The target is the CRISPR-associated endonuclease Cas2 from Slackia.

Target sequence: MGGALRCYLVCYDIADEKRLRKVHRIIKGYGIPWQYSFFFCRISRMDILQMKADLREAINGRDDQILVLDMGESLDDAVDSVDVLGRPLNKPDVDLVII

Starting antibody Fv, with each chain numbered sequentially: VH: EVQLVESGGGLVQPGRSLRLSCAASGFTFSDYFMHWVRQAPGKGLEWVSGINVKSFYTDYADSVKGRFTISRDNAKNSLYLQMNSLRAEDTALYYCAKRDIGEGLEKDGLDYWGQGTLVTVSS VL: DIQMTQSPSSLSASVGDRVTITCRASQSIYKELNWFQHKPGKAPKLLIYGASSLQSGVPSRFSGSGSGTDFTLTISSLQPEDFATYYCQQGFIGLIITFGQGTKLEIK

Structure prediction before any mutation:
């Protein structure tokens, strides 16, 4: 189903500067930054599949790594599943208004 | 050269609506988060609203939440702020600002701002 | 919510003086702090990002330091064009931005 939103944590380790810029540009379209090389996404399953497809084309499968953690549908549960030590987490303040 | 040009400000009565526009040029607008920041007369800078590149995420200062709506049209390189139920305290110079997020988050800041458009809410 | 408190609210200084402006966060923000210069009639200008990194095109007399809750903007030798209001800005919490109340720097 393409309508229900799910939470994902996306992190990346890209070996080449040109590929890193492209990966960063793609992920910025779907998520908000949490910390160094970590983005939080709250998007549909169709959107995460599209993001993965775009990322697959952008990376070198030998040298690069991108991890995508599915955190479920509940924003509160996803955020609560993360223990933060040190400075506060840049948590998403995303309002989904269903009218 | 990067340009952000705000427009749509003016004098309006309390309770009325106004729509601000920000026209962008000189950079790839669709690659950047965008923000509205305002400054009331004699006051400091106050963040109003922000939006990500694909409009999946928006957020608002508590003082405007429920009344203001940020949006963008990446095909037209334009950012918008719909301001409903305007109040006297919304009187301010409204700036459009571009957020530059570096690949490793080494840089994350509002690196370019427009000159602003003035909104005056008065009887 | 993180509050940003600047000190002083205003100050007067002479050309050539070393000027120090401070910013305090209500809780740790590590190095996620930016500084802006705002002159009347002009757009705000980013000076410092990440507490200490100088934005391109900003004169080297400007510097930033600090980590955690206490941050400092320093102008090593004040120039006439440095008359402005200076703002610290807590980095980003998602899309949310918080500015300090500002420090107005006047030339004696």
């Amino acid at each position: 189903m393409g309508g229900a939103l799910r939470c994902y944590l996306v992190c990346y380790d890209i070996a080449d500067e040109k590929r890193l810029r492209k990966v960063h540009r793609i992920i910025k379209g779907y998520g908000i930054p949490w910390q160094y090389s970590f983005f939080f996404c709250r998007i549909s399953r169709m959107d995460i599949l599209q993001m993965k497809a775009d990322l697959r084309e952008a990376i070198n499968g030998r040298d690069d790594q991108i991890l995508v953690l599915d955190m479920g549908e509940s924003l509160d549960d996803a955020v609560d599943s993360v223990d933060v030590l040190g400075r506060p987490l840049n948590k998403p303040d995303v309002d989904l208004v269903i009218i | 050269e990067v340009q952000l040009v705000e427009s749509g400000g003016g004098l309006v009565q309390p309770g009325r609506s106004l729509r601000l526009s920000c026209a962008a040029s000189g950079f790839t607008f669709s690659d950047y988060f965008m923000h509205w920041v305002r400054q009331a007369p004699g006051k400091g800078l106050e963040w109003v609203s922000g939006i990500n590149v694909k409009s999946f995420y928006t957020d608002y200062a508590d003082s405007v939440k429920g009344r203001f709506t940020i949006s963008r049209d990446n095909a037209k390189n334009s950012l918008y702020l719909q301001m409903n139920s305007l109040r006297a305290e919304d009187t301010a110079l409204y700036y459009c600002a571009k957020r530059d997020i570096g690949e490793g988050l080494e840089k994350d800041g509002l690196d370019y701002w427009g000159q602003g458009t003035l909104v005056t809410v008065s009887s | 919510d993180i509050q940003m408190t600047q000190s002083p609210s205003s100050l007067s200084a002479s050309v050539g003086d070393r000027v120090t402006i401070t910013c305090r966060a209500s809780q740790s923000i590590y190095k996620e702090l930016n500084w802006f210069q705002h002159k009347p009639g002009k757009a705000p200008k980013l000076l410092i990002y990440g507490a200490s990194s100088l934005q391109s095109g900003v004169p080297s007399r400007f510097s930033g330091s600090g980590s955690g809750t206490d941050f400092t903007l320093t102008i090593s030798s004040l120039q006439p064009e440095d008359f402005a209001t200076y703002y610290c800005q807590q980095g980003f919490i998602g899309l949310i931005i918080t500015f300090g109340q500002g420090t107005k720097l006047e030339i004696k």

Every structure and binding outcome here is a computed prediction, with no affinity measurement behind it.

## Step 1: Light-chain 30, 32 and 93

The light chain takes Tyr30 to Ser, Glu32 to Ile and Ile93 to Tyr. Tyr30 rests against target Arg87, Glu32 forms a salt bridge with it, and Ile93 touches target Asn90.

Predicted binding is roughly preserved, and the starting design remains the incumbent, the best so far. Ser30 only grazes Arg87 and Ile32 has no lasting contact, but Tyr93 now lies against the arginine, perhaps offsetting those losses.

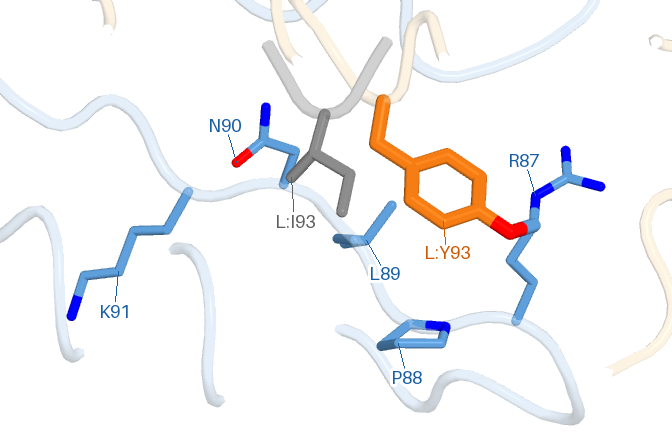
Light-chain Ile93 to Tyr beside target Arg87 and Asn90, with the old side chain gray, the new one orange and the target blue. Here and below, any dashes link polar atoms that lie close in one sampled model; the text goes by what most predictions agree on, which may be fewer bonds.

## Step 2: Heavy-chain 57, light-chain 32 and 93

Heavy-chain Tyr57 to Phe comes with light-chain Glu32 to Tyr and Ile93 to Ser. Tyr57 hydrogen-bonds to the backbone of target Tyr30 and Arg42 and touches Gly31, Ile32, Cys41 and Val94. Glu32 pairs with target Arg87, and Ile93 meets Asn90.

The modelled interaction benefits, making this the incumbent. Phe57 gives up the hydrogen bonds but adds target Phe40 and Pro92, a setting that plausibly suits a nonpolar ring. Tyr32 lies against Arg87, and Ser93 hydrogen-bonds to the target Trp34 backbone. Heavy-chain Asn52 also gains a backbone partner in target Gly31. The credit cannot be divided among the mutations.

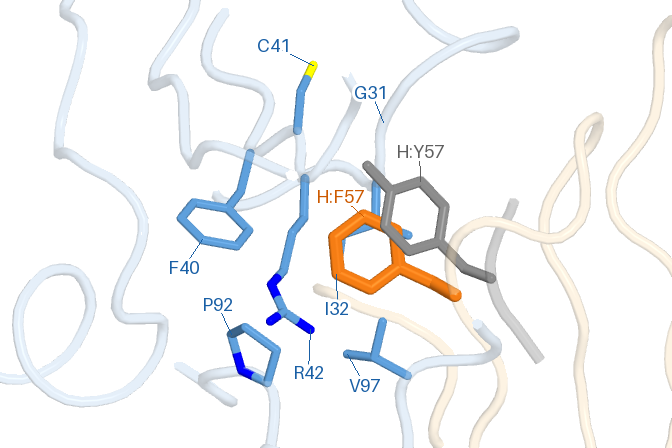
Heavy-chain Tyr57 to Phe among target Ile32, Phe40, Arg42 and Pro92.

## Step 3: Heavy-chain 55, 56 and 101

Here the heavy chain takes Ser55 to Tyr, Phe56 to Asp and Ile101 to Phe. On the target, Ser55 brushes Ile98, Phe56 contacts Tyr30, Ile43, Asp47 and Ile99, and Ile101 touches His24.

Predicted binding is greatly diminished, with no reliable placement of the antibody. Asp56 would put a charge among mostly hydrophobic neighbors and near Asp47, though either new ring could also crowd the interface.

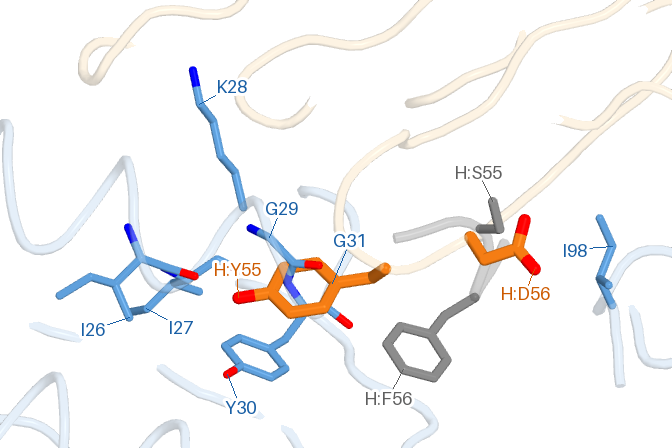
Heavy-chain Phe56 to Asp and Ser55 to Tyr, overlaid on the incumbent's pose near target Gly29, Tyr30 and Ile98.

## Step 4: Heavy-chain 53 and 55

The heavy-chain mutations are Val53 to Thr and Ser55 to Glu. Val53 sits against target Gly29, while Ser55 hardly reaches target Ile98.

Computed binding is impaired, and the pose becomes uncertain. Threonine keeps valine's shape but swaps a methyl for a hydroxyl, and glutamate adds charge. Either might be costly to shield from water without a polar partner.

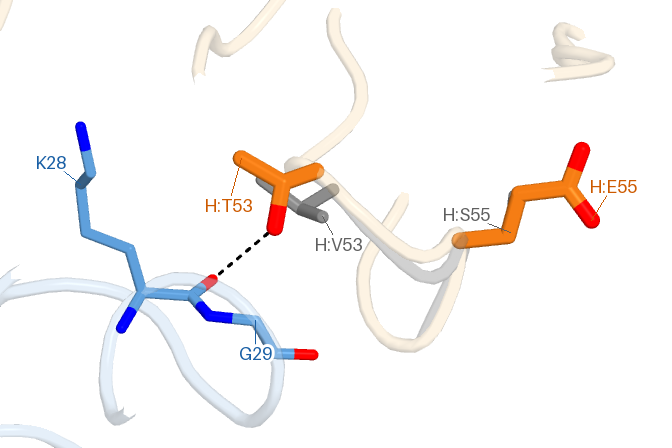
Heavy-chain Val53 to Thr and Ser55 to Glu near target Lys28 and Gly29.

## Step 5: Heavy-chain 52

Heavy-chain Asn52 to Tyr replaces the amide that hydrogen-bonds to the target Gly31 backbone.

The predicted interaction suffers badly, and no convincing complex emerges. A small amide can approach a backbone closely, whereas tyrosine probably neither fits the space nor reproduces the bond.

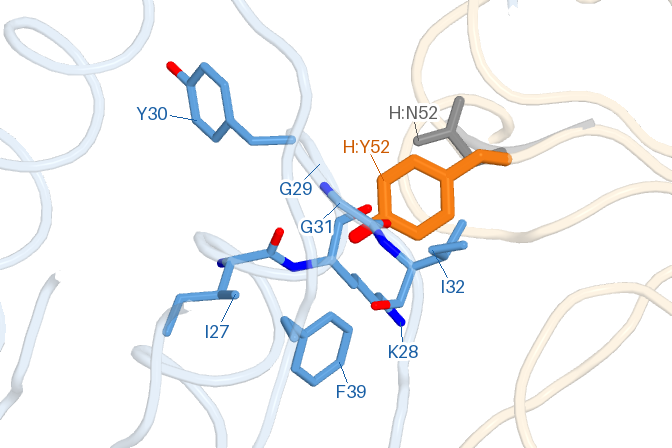
Heavy-chain Asn52 to Tyr, superimposed on the incumbent's pose beside target Gly29, Gly31 and Ile32.

## Step 6: Heavy-chain 56

Next is heavy-chain Phe56 to Leu, whose original ring contacts target Tyr30, Ile43, Asp47 and Ile99.

Predicted binding is enhanced, and the variant becomes the incumbent. Leu56 keeps Tyr30, drops the others and picks up target Leu5. Farther away, heavy-chain Gly102 recovers a backbone hydrogen bond to target His24, and heavy-chain Glu103 shifts from target Tyr12 and Tyr36 toward Leu20 and Arg21. A smaller, still hydrophobic side chain may let the antibody seat more comfortably.

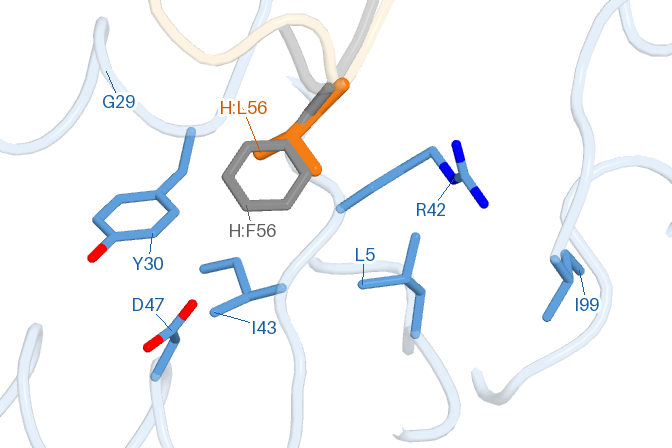
Heavy-chain Phe56 to Leu with target Leu5, Tyr30, Ile43 and Ile99.

## Step 7: Light-chain 92 and 94

The light chain takes Phe92 to Asp and Gly94 to Ile. Phe92 skims target Pro33 and Arg87, and Gly94 makes a backbone-to-backbone hydrogen bond with Pro33.

Modelled binding is severely impaired. Asp92 gains a salt bridge with Arg87, and Ile94 touches target Ile32, Pro33 and Trp34, but the backbone bond disappears. Heavy-chain Asn52 also loses target Gly31, and heavy-chain Leu56 loses target Tyr30. The added bulk at 94 may be displacing the antibody.

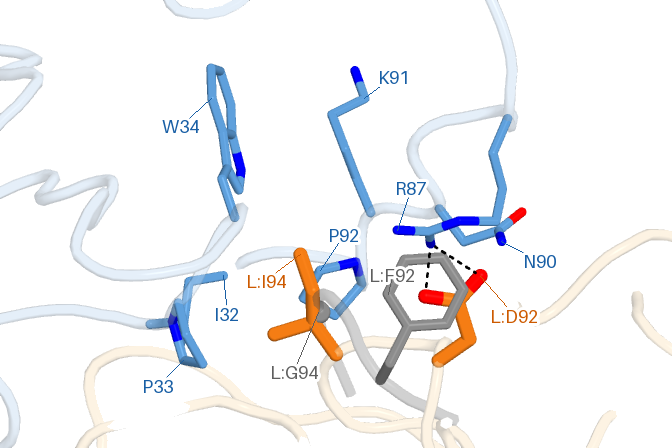
Light-chain Gly94 to Ile and Phe92 to Asp near target Pro33, Trp34 and Arg87.

## Step 8: Heavy-chain 52 and 53, light-chain 30

Heavy-chain Asn52 to Asp and Val53 to Gln join light-chain Tyr30 to Phe. The original residues engage the target's Gly31 backbone, Gly29 and Arg87, respectively.

The computed interaction suffers heavily, leaving no trustworthy pose. Aspartate matches asparagine in size but cannot donate a hydrogen bond, which would matter if the partner is a backbone carbonyl. The longer, polar Gln53 is another suspect.

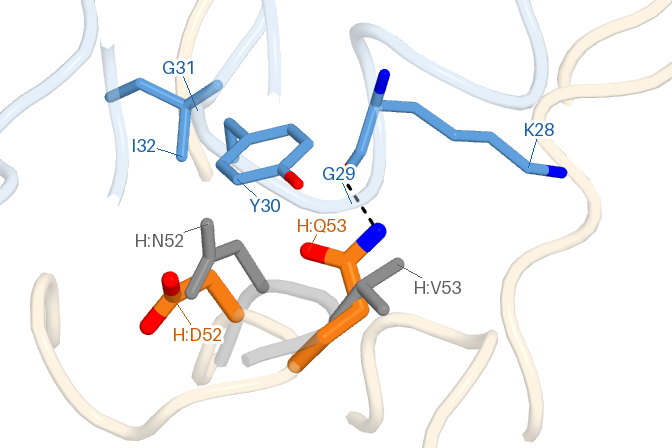
Heavy-chain Asn52 to Asp and Val53 to Gln beside target Gly29 and Gly31.

## Step 9: Heavy-chain 33, light-chain 29 and 96

This step combines heavy-chain Phe33 to Ile with light-chain Ile29 to Tyr and Ile96 to Phe. Phe33 covers target Ile32 and Pro33, Ile29 is marginally in contact with target Arg87, and Ile96 touches Asn90.

Predicted binding is sharply diminished, and the docking is unresolved. Isoleucine lacks the flat aromatic face that suits a proline, while the new light-chain rings could distort their loops.

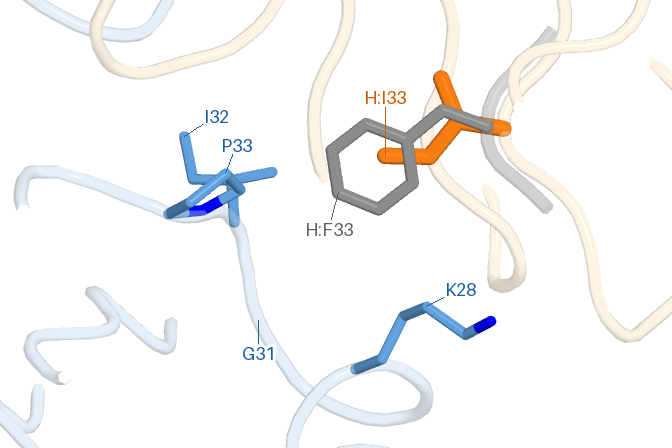
Heavy-chain Phe33 to Ile next to target Ile32 and Pro33.

## Step 10: Heavy-chain 57, 102 and 105

The heavy chain takes Phe57 to Leu, Gly102 to Ser and Leu105 to Ile. Phe57 nestles among target Gly31, Ile32, Phe40, Cys41, Arg42 and Pro92. Gly102 hydrogen-bonds through its backbone to target His24, and Leu105 touches Gln35.

Predicted binding is strongly impaired, with no dependable pose. Leucine may underfill the ring's site, or the other mutations may reshape CDR-H3.

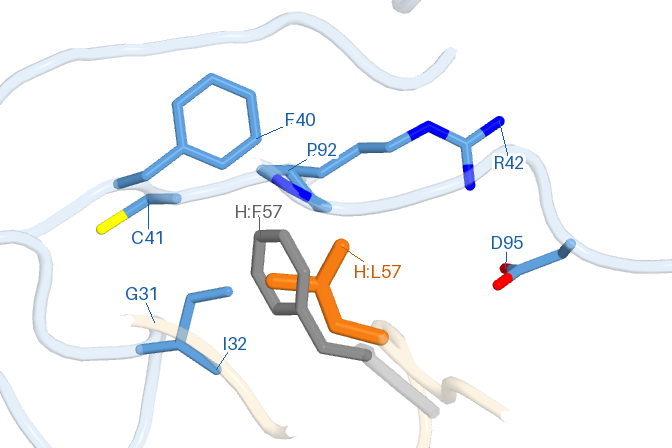
Heavy-chain Phe57 to Leu among target Ile32, Phe40, Arg42 and Pro92.

## Step 11: Heavy-chain 103

Heavy-chain Glu103 to Asn shortens and neutralizes a side chain lying along target Leu20, Arg21 and His24.

The modelled interaction is essentially unaffected, so the incumbent stays. Asn103 keeps only His24, while light-chain Tyr32 and Phe92 gain contact with target Tyr36, and Phe92 with Pro33. Either the glutamate contributes little or those gains compensate.

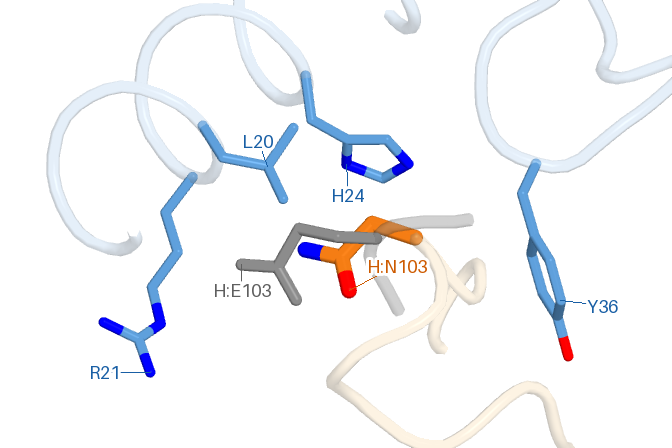
Heavy-chain Glu103 to Asn near target Leu20, Arg21 and His24.

## Step 12: Light-chain 94

Light-chain Gly94 to Thr alters the residue whose backbone bonds to that of target Pro33.

Computed binding is drastically diminished, and the antibody finds no clear position. This mutation stands alone and supports the suspicion from step 7: the close backbone approach probably leaves no room for a branched side chain, or needs a conformation that favors glycine.

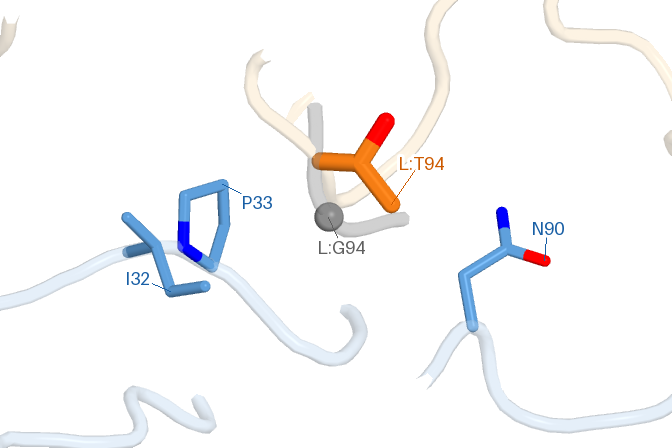
Light-chain Gly94 to Thr beside target Ile32, Pro33 and Asn90.

## Step 13: Heavy-chain 59

Heavy-chain Asp59 to Asn removes a negative charge close to target Asp93.

Predicted binding is impaired. Asn59 hydrogen-bonds to the Asp93 backbone and touches target Val94, which looks favorable, so the contacts do not explain the loss.

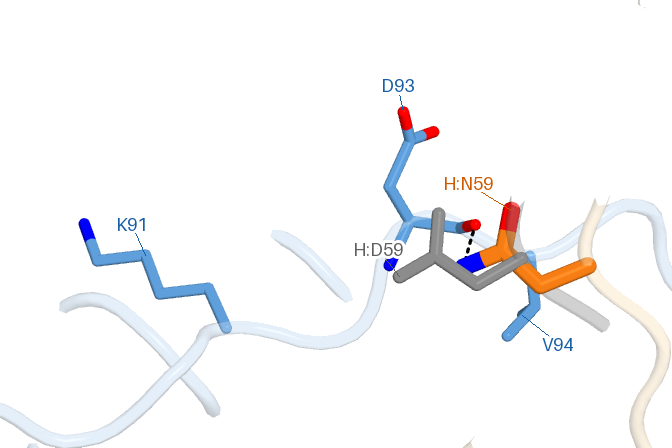
Heavy-chain Asp59 to Asn near target Asp93 and Val94.

## Step 14: Heavy-chain 108, light-chain 27

Heavy-chain Asp108 to Asn accompanies light-chain Gln27 to Lys. Asp108 has no persistent target contact, and Gln27 leans on target Pro88.

The predicted interaction benefits, giving a new incumbent. Asn108 still has no steady partner, Lys27 keeps Pro88, and light-chain Ser93 loses a hydrogen bond to the target Asn90 backbone. Both mutations make the antibody more positive, but the contacts offer no clear explanation.

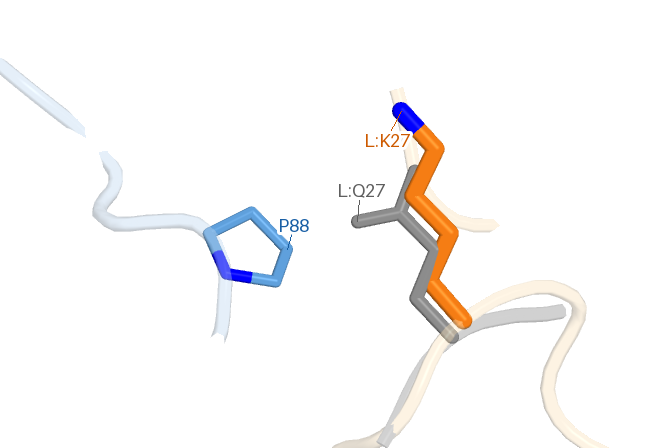
Light-chain Gln27 to Lys beside target Pro88.

## Step 15: Heavy-chain 33, 54 and 56

The heavy chain takes Phe33 to Ile, Lys54 to Asp and Leu56 to Tyr. On the target, Phe33 contacts Lys28, Ile32 and Pro33, Lys54 lies along Gly29 and Tyr30, and Leu56 meets Leu5 and Tyr30.

Modelled binding is greatly diminished, without a credible pose. Ile33 recurs from step 9 but is never tested alone. Asp54 reverses a charge and Tyr56 restores bulk, so any of them could be responsible.

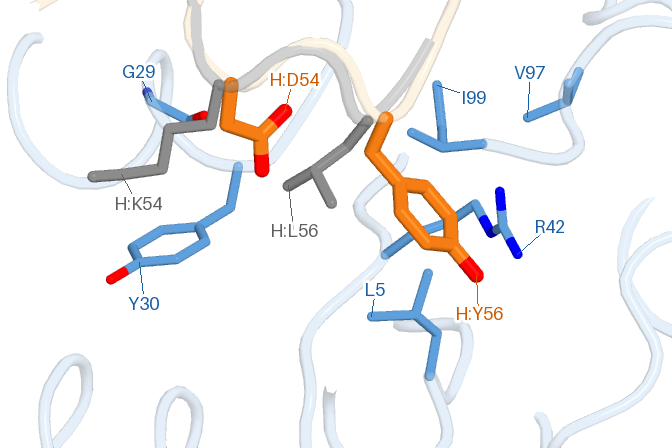
Heavy-chain Lys54 to Asp and Leu56 to Tyr, laid onto the incumbent's pose near target Leu5, Gly29 and Tyr30.

## What the target wants

The best design comes from step 14, with a confidently modelled interface and far better predicted binding than the start. It carries heavy-chain Phe56 to Leu, Tyr57 to Phe and Asp108 to Asn, plus light-chain Gln27 to Lys, Glu32 to Tyr and Ile93 to Ser.

Final sequence: VH: EVQLVESGGGLVQPGRSLRLSCAASGFTFSDYFMHWVRQAPGKGLEWVSGINVKSLFTDYADSVKGRFTISRDNAKNSLYLQMNSLRAEDTALYYCAKRDIGEGLEKNGLDYWGQGTLVTVSS VL: DIQMTQSPSSLSASVGDRVTITCRASKSIYKYLNWFQHKPGKAPKLLIYGASSLQSGVPSRFSGSGSGTDFTLTISSLQPEDFATYYCQQGFSGLIITFGQGTKLEIK

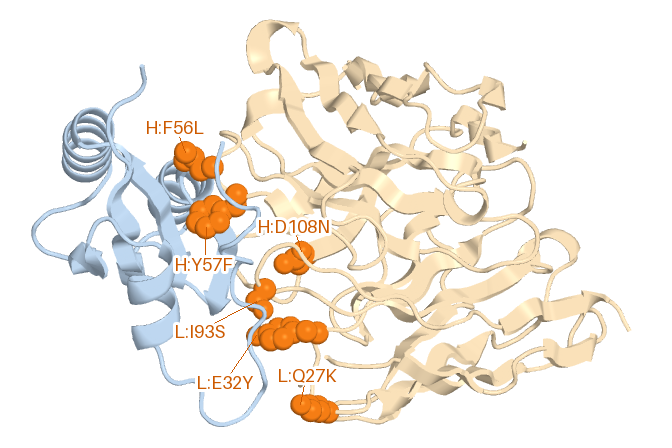
The final complex, with the target pale blue, the antibody pale orange and the mutated side chains as orange spheres.

The predictions favor a close fit along target Gly29 to Trp34. The clearest preferences, from single mutations, are heavy-chain Asn52 for the Gly31 backbone, light-chain Gly94 for the Pro33 backbone, and a compact hydrophobic leucine at heavy-chain 56 against Leu5 and Tyr30. Grouped mutations suggest keeping heavy-chain Phe33 over Pro33, Val53 against Gly29 and Phe57 beside Phe40 and Pro92, with a small polar serine at light-chain 93.

The edges appear more forgiving. Light-chain tyrosines can meet target Arg87 without a salt bridge, and heavy-chain 103 accepts asparagine. The predictions argue against bulk at heavy-chain 52 or light-chain 94, against neutralizing heavy-chain Asp59 with asparagine and, less certainly, against new acidic residues at heavy-chain 52 to 56.